Nanobody Design Against Bacterial Thioredoxin

The target is a bacterial thioredoxin, a small protein that reduces disulfide bonds. The site is a largely nonpolar surface of helices and loops beside its cysteine pair.

Target sequence: MSEEQMLILDDENFYNKTRSGLILVDFYADWCGPCKMLAPVLEAAAARLGSKATIAKLDIDASHKIAGSFQVTSVPTMILFKDGKEVNRLVGLRDEEAIVNFVLAAQ

Starting nanobody sequence: QVQLQESGGGLVQPGGSLRLSCAASGSILSDYVVGWYRQAPGKQRELVAAIFSYGSTYYADSVKGRFTISRDNAKNTVYLQMNSLKPEDTAVYYCTAVLDYSSPDYWGQGTQVTVSS

Predicted structure:
Amino acid sequence: MSEEQMLILDDENFYNKTRSGLILVDFYADWCGPCKMLAPVLEAAAARLGSKATIAKLDIDASHKIAGSFQVTSVPTMILFKDGKEVNRLVGLRDEEAIVNFVLAAQ
Amino acid sequence: QVQLQESGGGLVQPGGSLRLSCAASGSILSDYVVGWYRQAPGKQRELVAAIFSYGSTYYADSVKGRFTISRDNAKNTVYLQMNSLKPEDTAVYYCTAVLDYSSPDYWGQGTQVTVSS
């Protein structure tokens, strides 16, 4: 049930799931304390964004190809995609308001 | 080498208040995001409140309007003021401090809060 509330991306589905719309991808790792603290903040941000944008997650340890191709070298990193193109990124832990404003600025 | 020590837990009646304290050794707590997690028996640990280094806060929906997190930089201490307590707030409360992926996460030993019905 909780997995259906947030889109899970990997090396196999990344391009298909990100090619249209406004999608924020959280690049994370299980060993990353700030990433764990970010997770509930992202759920709150997703609820506020509603249909305006999708928030998705990608585990950098499980999906090396995609993480490498976007040169993600630290976690958490949130990359914003608009119609399949990276338009901006945030590195590090951010609060809910910062995330919502970051996404909406790209509308 | 940051050490976190929680205090202020205890037994309280429904509707009552408690203030939890998270005191840190050293002077670096102000750069960290400090969070309070809680874990009730048989439940998963959940983040209930956090205070960011620049002062903004996060609250879980279950505690909004009742809990307030604050920071006293002079005492290197973070507080969780818990008002209007309910039996479902019964849990062990843990203080944690996080900075970035390359820094250790710090955790306290936990303090028990029991709200008797």

Numbering is sequential along each chain, not by an antibody scheme. At the start, binder Val33 and Val98 meet target Met37, binder Leu47 and Tyr58 cover target Pro40 and Val41, and binder Phe52 lies along target Leu93 to Asp95. However plausible they seem, all structures and binding effects here are computed predictions, not measurements.

Step 1. What does Y58F in CDR2 do to the starting design?

Result: Computed binding goes up sharply, and this design becomes the current lead. Tyr58 rests on target Val41, whereas Phe58 covers Pro40 too, and binder Tyr54 gains a hydrogen bond to target Asp95. A ring without the hydroxyl probably settles better on this nonpolar helix surface.

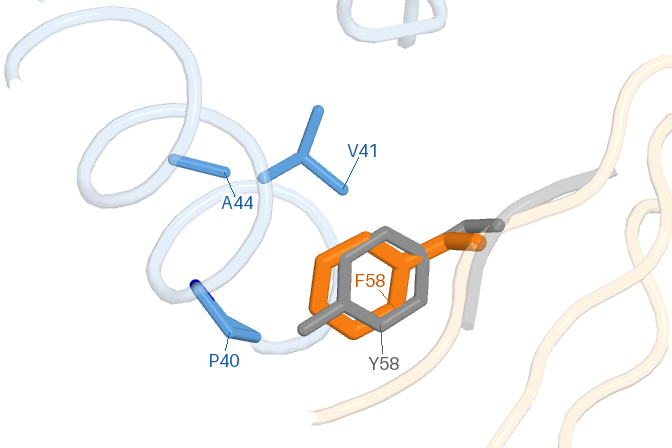
Y58F is shown with the old side chain gray, the new one orange, and target Pro40, Val41 and Ala44 blue. Here and below, any dashes link polar atoms that lie close in one sampled model; the text goes by what most predictions agree on, which may be fewer bonds.

Step 2. How do L99K and D105S fare together in CDR3?

Result: The pair ranks far lower than the current lead. Leu99 only grazes target Pro34, while Asp105 hydrogen-bonds to the backbone of target Gly33. The variant cannot be placed reliably, and neither replacement can be blamed alone.

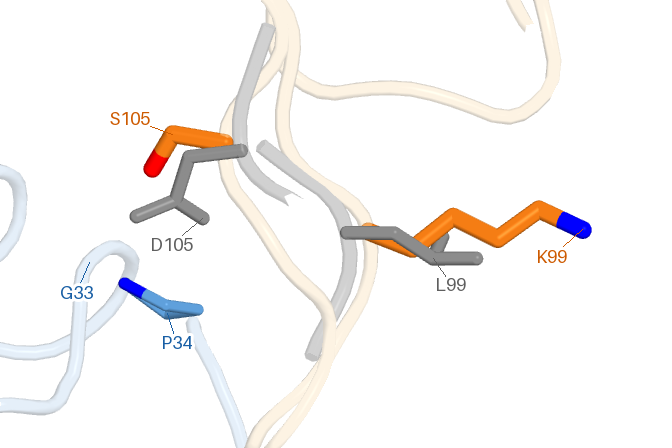
L99K and D105S appear beside target Gly33 and Pro34.

Step 3. What follows from G35R in CDR1?

Result: It is predicted to destabilize the complex greatly. Gly35 lightly touches target Met37, and with arginine no dependable binding geometry emerges. There may be too little room for a long, charged side chain.

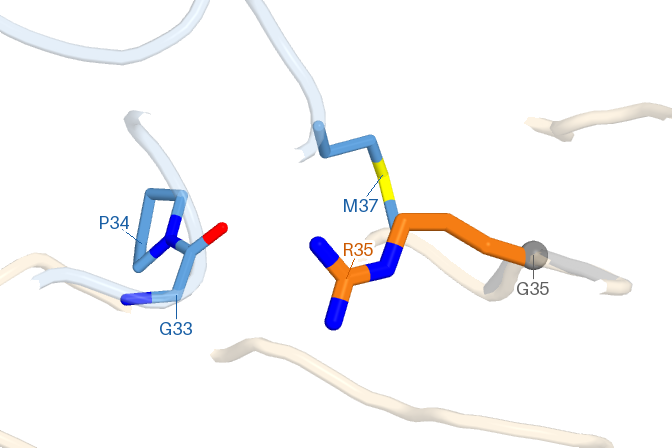
G35R is overlaid on the earlier pose near target Gly33, Pro34 and Met37.

Step 4. What happens when F58P accompanies V98A in CDR3?

Result: Computed binding drops steeply. In the current lead, Phe58 covers target Pro40 and Val41, and Val98 contacts target Pro34 and Met37. The variant's placement is uncertain. Both replacements remove nonpolar surface, but their effects cannot be separated.

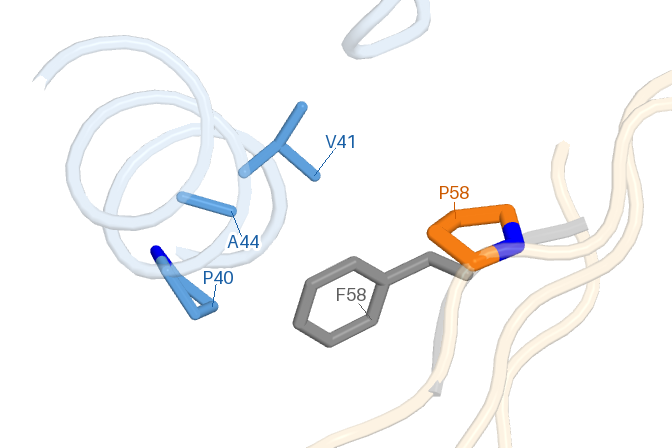
F58P is overlaid on the earlier pose near target Pro40, Val41 and Ala44.

Step 5. How does A50R in CDR2 compare?

Result: It underperforms badly in silico. Ala50 just reaches target Met37, and the arginine variant has no trustworthy pose. Bulk and charge again seem poorly suited to the space beside this methionine.

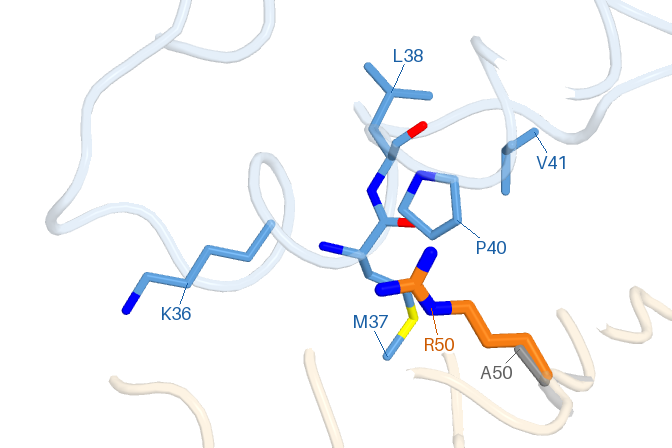
A50R is superimposed on the earlier pose by target Lys36, Met37 and Pro40.

Step 6. What is the effect of F58D?

Result: The design ranks much lower. The ring lying on target Pro40 and Val41 is gone, and no clear arrangement takes its place. Burying a carboxylate against these hydrocarbon side chains is probably costly.

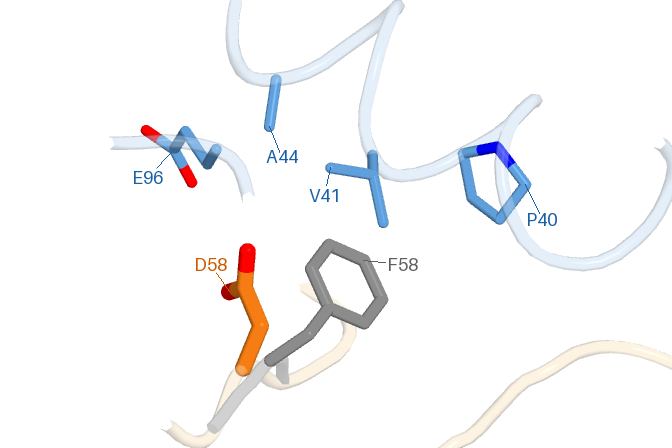
F58D is mapped onto the earlier pose near target Pro40, Val41 and Glu96.

Step 7. Where does V98E rank?

Result: It ranks far lower than the current lead. Val98 fits against target Pro34 and Met37, while the glutamate variant cannot be positioned with confidence. Neither target side chain can compensate a charge, which may explain the loss.

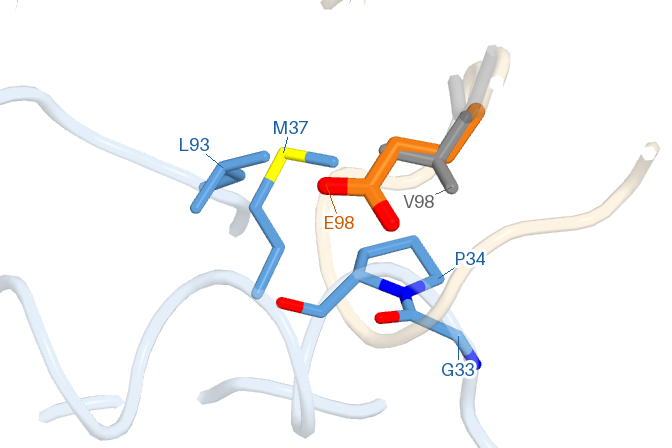
V98E is overlaid on the earlier pose among target Pro34, Met37 and Leu93.

Step 8. What do D100V and D105S do together in CDR3?

Result: The pair outperforms in silico and joins Y58F in the current lead. Asp100 only brushes target Pro34, but Val100 lies against target Leu93 and forms a backbone-to-backbone hydrogen bond with it. Ser105 gives up the aspartate's hydrogen bond to target Gly33, keeping only faint contact.

Neighboring contacts shift too. Binder Tyr101 leaves target Trp31, Ser74 and Val75, binder Ser102 gains hydrogen bonds to the Val75 backbone, and binder Val98 gains contact with target Gly33. The new backbone pairing plausibly outweighs the losses, though neither replacement is tested alone.

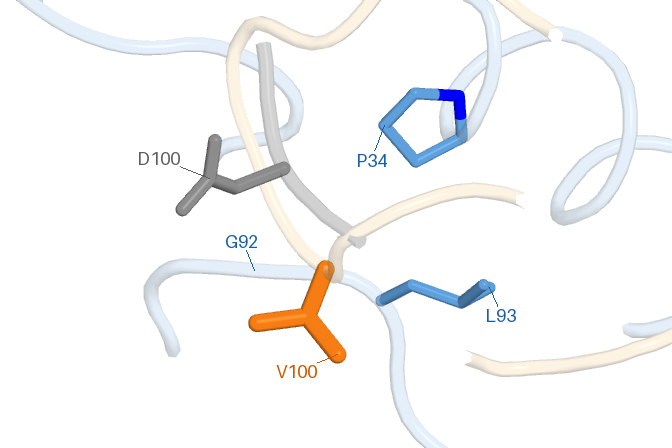
D100V appears with target Pro34, Gly92 and Leu93.

Step 9. How does the design respond to S103P with S105Q in CDR3?

Result: Computed binding goes down sharply. Ser103 rests on target Pro34 and shares a backbone hydrogen bond with target Gly33, which Ser105 scarcely reaches. Proline lacks an amide hydrogen and could disrupt that pairing, but with an unreliable pose and a second replacement, the cause stays open.

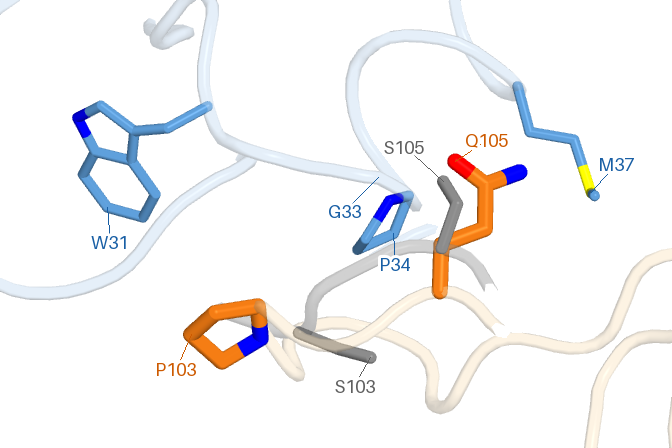
S103P and S105Q appear near target Trp31, Gly33, Pro34 and Met37.

Step 10. What does S102R in CDR3 change?

Result: It is predicted to destabilize the complex. Ser102 hydrogen-bonds to the backbone of target Val75 through both its backbone and its hydroxyl. Arg102 loses these bonds and merely skims target Pro34, Thr73, Ser74 and Val75, suggesting that it is too long to sit closely.

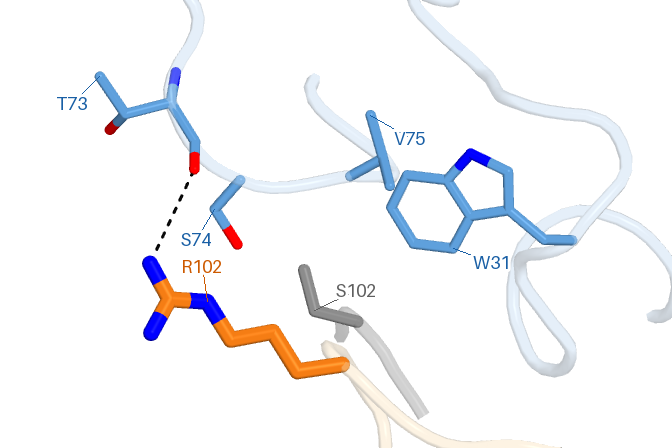
S102R is shown beside target Trp31, Thr73, Ser74 and Val75.

Step 11. How does S102Y fare?

Result: It ranks lower than the current lead. Tyr102 keeps the backbone pairing with target Val75 and leans on Ser74 and Val75, but the serine's side-chain hydrogen bond disappears. The added packing apparently does not repay that loss.

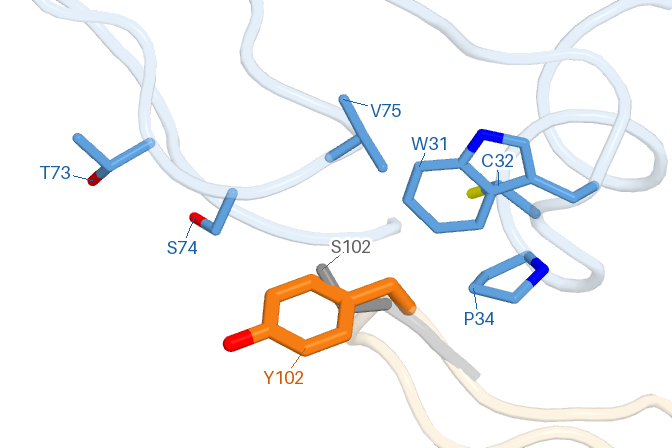
S102Y is shown near target Trp31, Ser74 and Val75.

Step 12. What comes of F52N in CDR2?

Result: The variant underperforms by a wide margin in silico. Phe52 spans target Leu93, Arg94 and Asp95, whereas asparagine leaves the binding geometry unresolved. A small amide probably cannot replace the ring's broad surface.

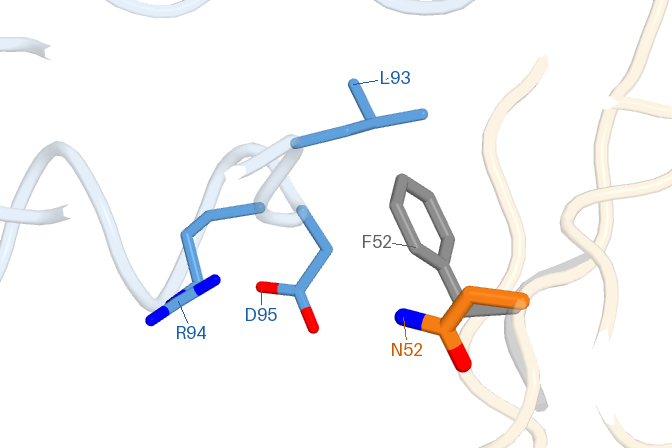
F52N is superimposed on the earlier pose beside target Leu93, Arg94 and Asp95.

Step 13. How does F58H compare?

Result: Computed binding is essentially unchanged, and the current lead keeps Phe58. His58 retains packing against target Val41 but not Pro40. A flat ring of similar size seems to do much the same job.

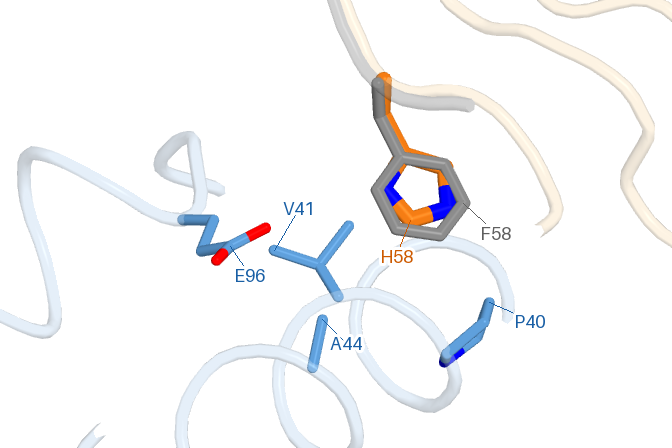
F58H appears with target Pro40, Val41, Ala44 and Glu96.

Step 14. What is the effect of G35E?

Result: The design ranks far lower. Glycine's light contact with target Met37 gives way to an uncertain pose. Since arginine also fares poorly here, the sign of the charge is unlikely to be the issue.

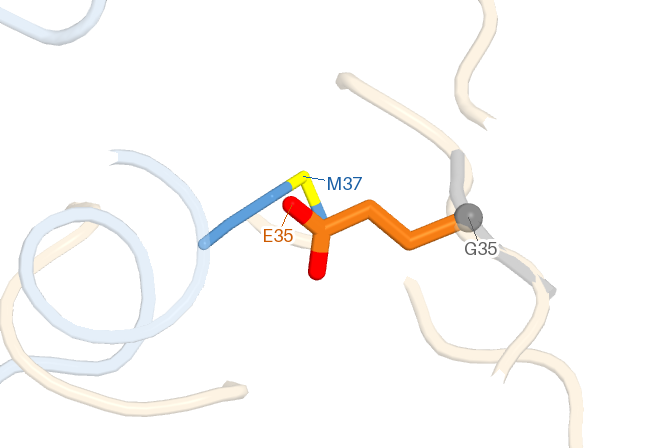
G35E is overlaid on the earlier pose next to target Met37.

Step 15. What does G35D do?

Result: It is predicted to destabilize the complex severely. With aspartate replacing the glycine beside target Met37, no convincing pose appears. Even a shorter charged side chain seems unwelcome, although size and charge cannot be told apart as causes.

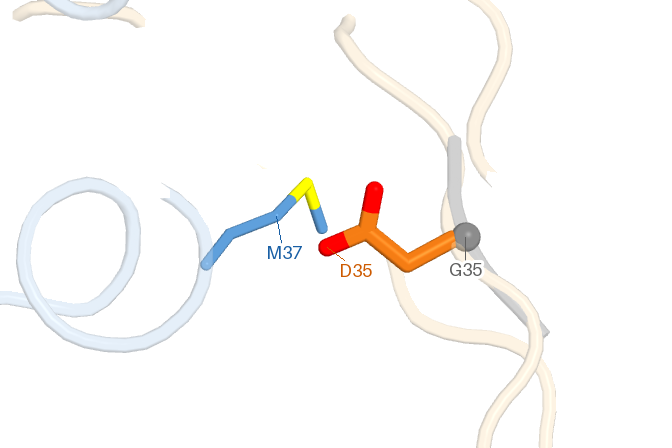
G35D is mapped onto the earlier pose next to target Met37.

Step 16. How does V33Y in CDR1 fare?

Result: Computed binding goes down a long way. Val33 bridges target Met37 and Leu93. Tyr33 stays on Leu93 and adds a hydrogen bond to its backbone, but loses Met37. Binder Val100 and Ser103 also lose their packing on target Leu93 and Pro34, respectively, so the large ring may be displacing CDR3.

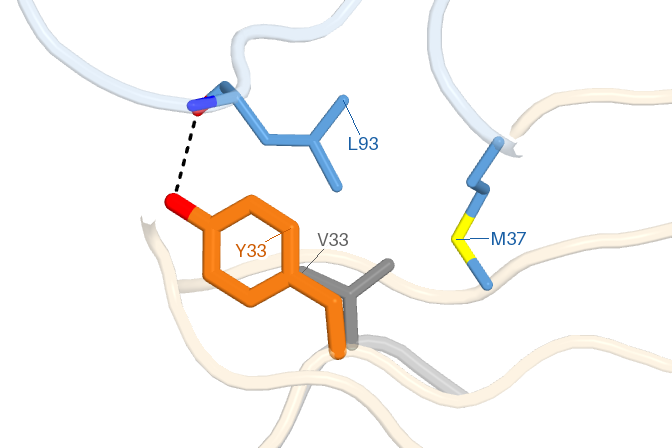
V33Y is shown with target Met37 and Leu93.

The best design overall carries Y58F, D100V and D105S. It ranks far higher than the start, and its interface is predicted with confidence.

Final sequence: QVQLQESGGGLVQPGGSLRLSCAASGSILSDYVVGWYRQAPGKQRELVAAIFSYGSTFYADSVKGRFTISRDNAKNTVYLQMNSLKPEDTAVYYCTAVLVYSSPSYWGQGTQVTVSS

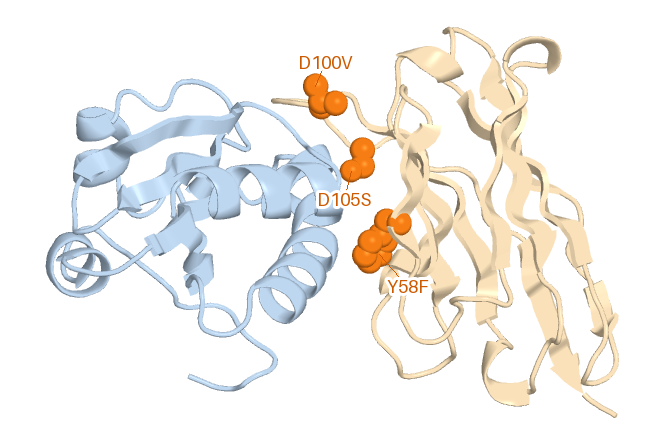
The final complex shows the target in pale blue and the binder in pale orange, with the side chains of Y58F, D100V and D105S as orange spheres.

The predictions favor a binder with compact nonpolar side chains at 33 and 98 around target Met37, leucine at 47 on target Pro40, phenylalanine or histidine at 58 on target Val41, and an aromatic ring at 52 along target Leu93 to Asp95. Binder Ser56 adds a hydrogen bond to that aspartate. In CDR3, they favor Val100, Ser102 and Ser103 pairing with the backbone of target Leu93, Val75 and Gly33, respectively. They disfavor charged replacements at binder positions 35, 50, 58 and 98, bulky side chains at 33 and 102, and a small polar residue at 52.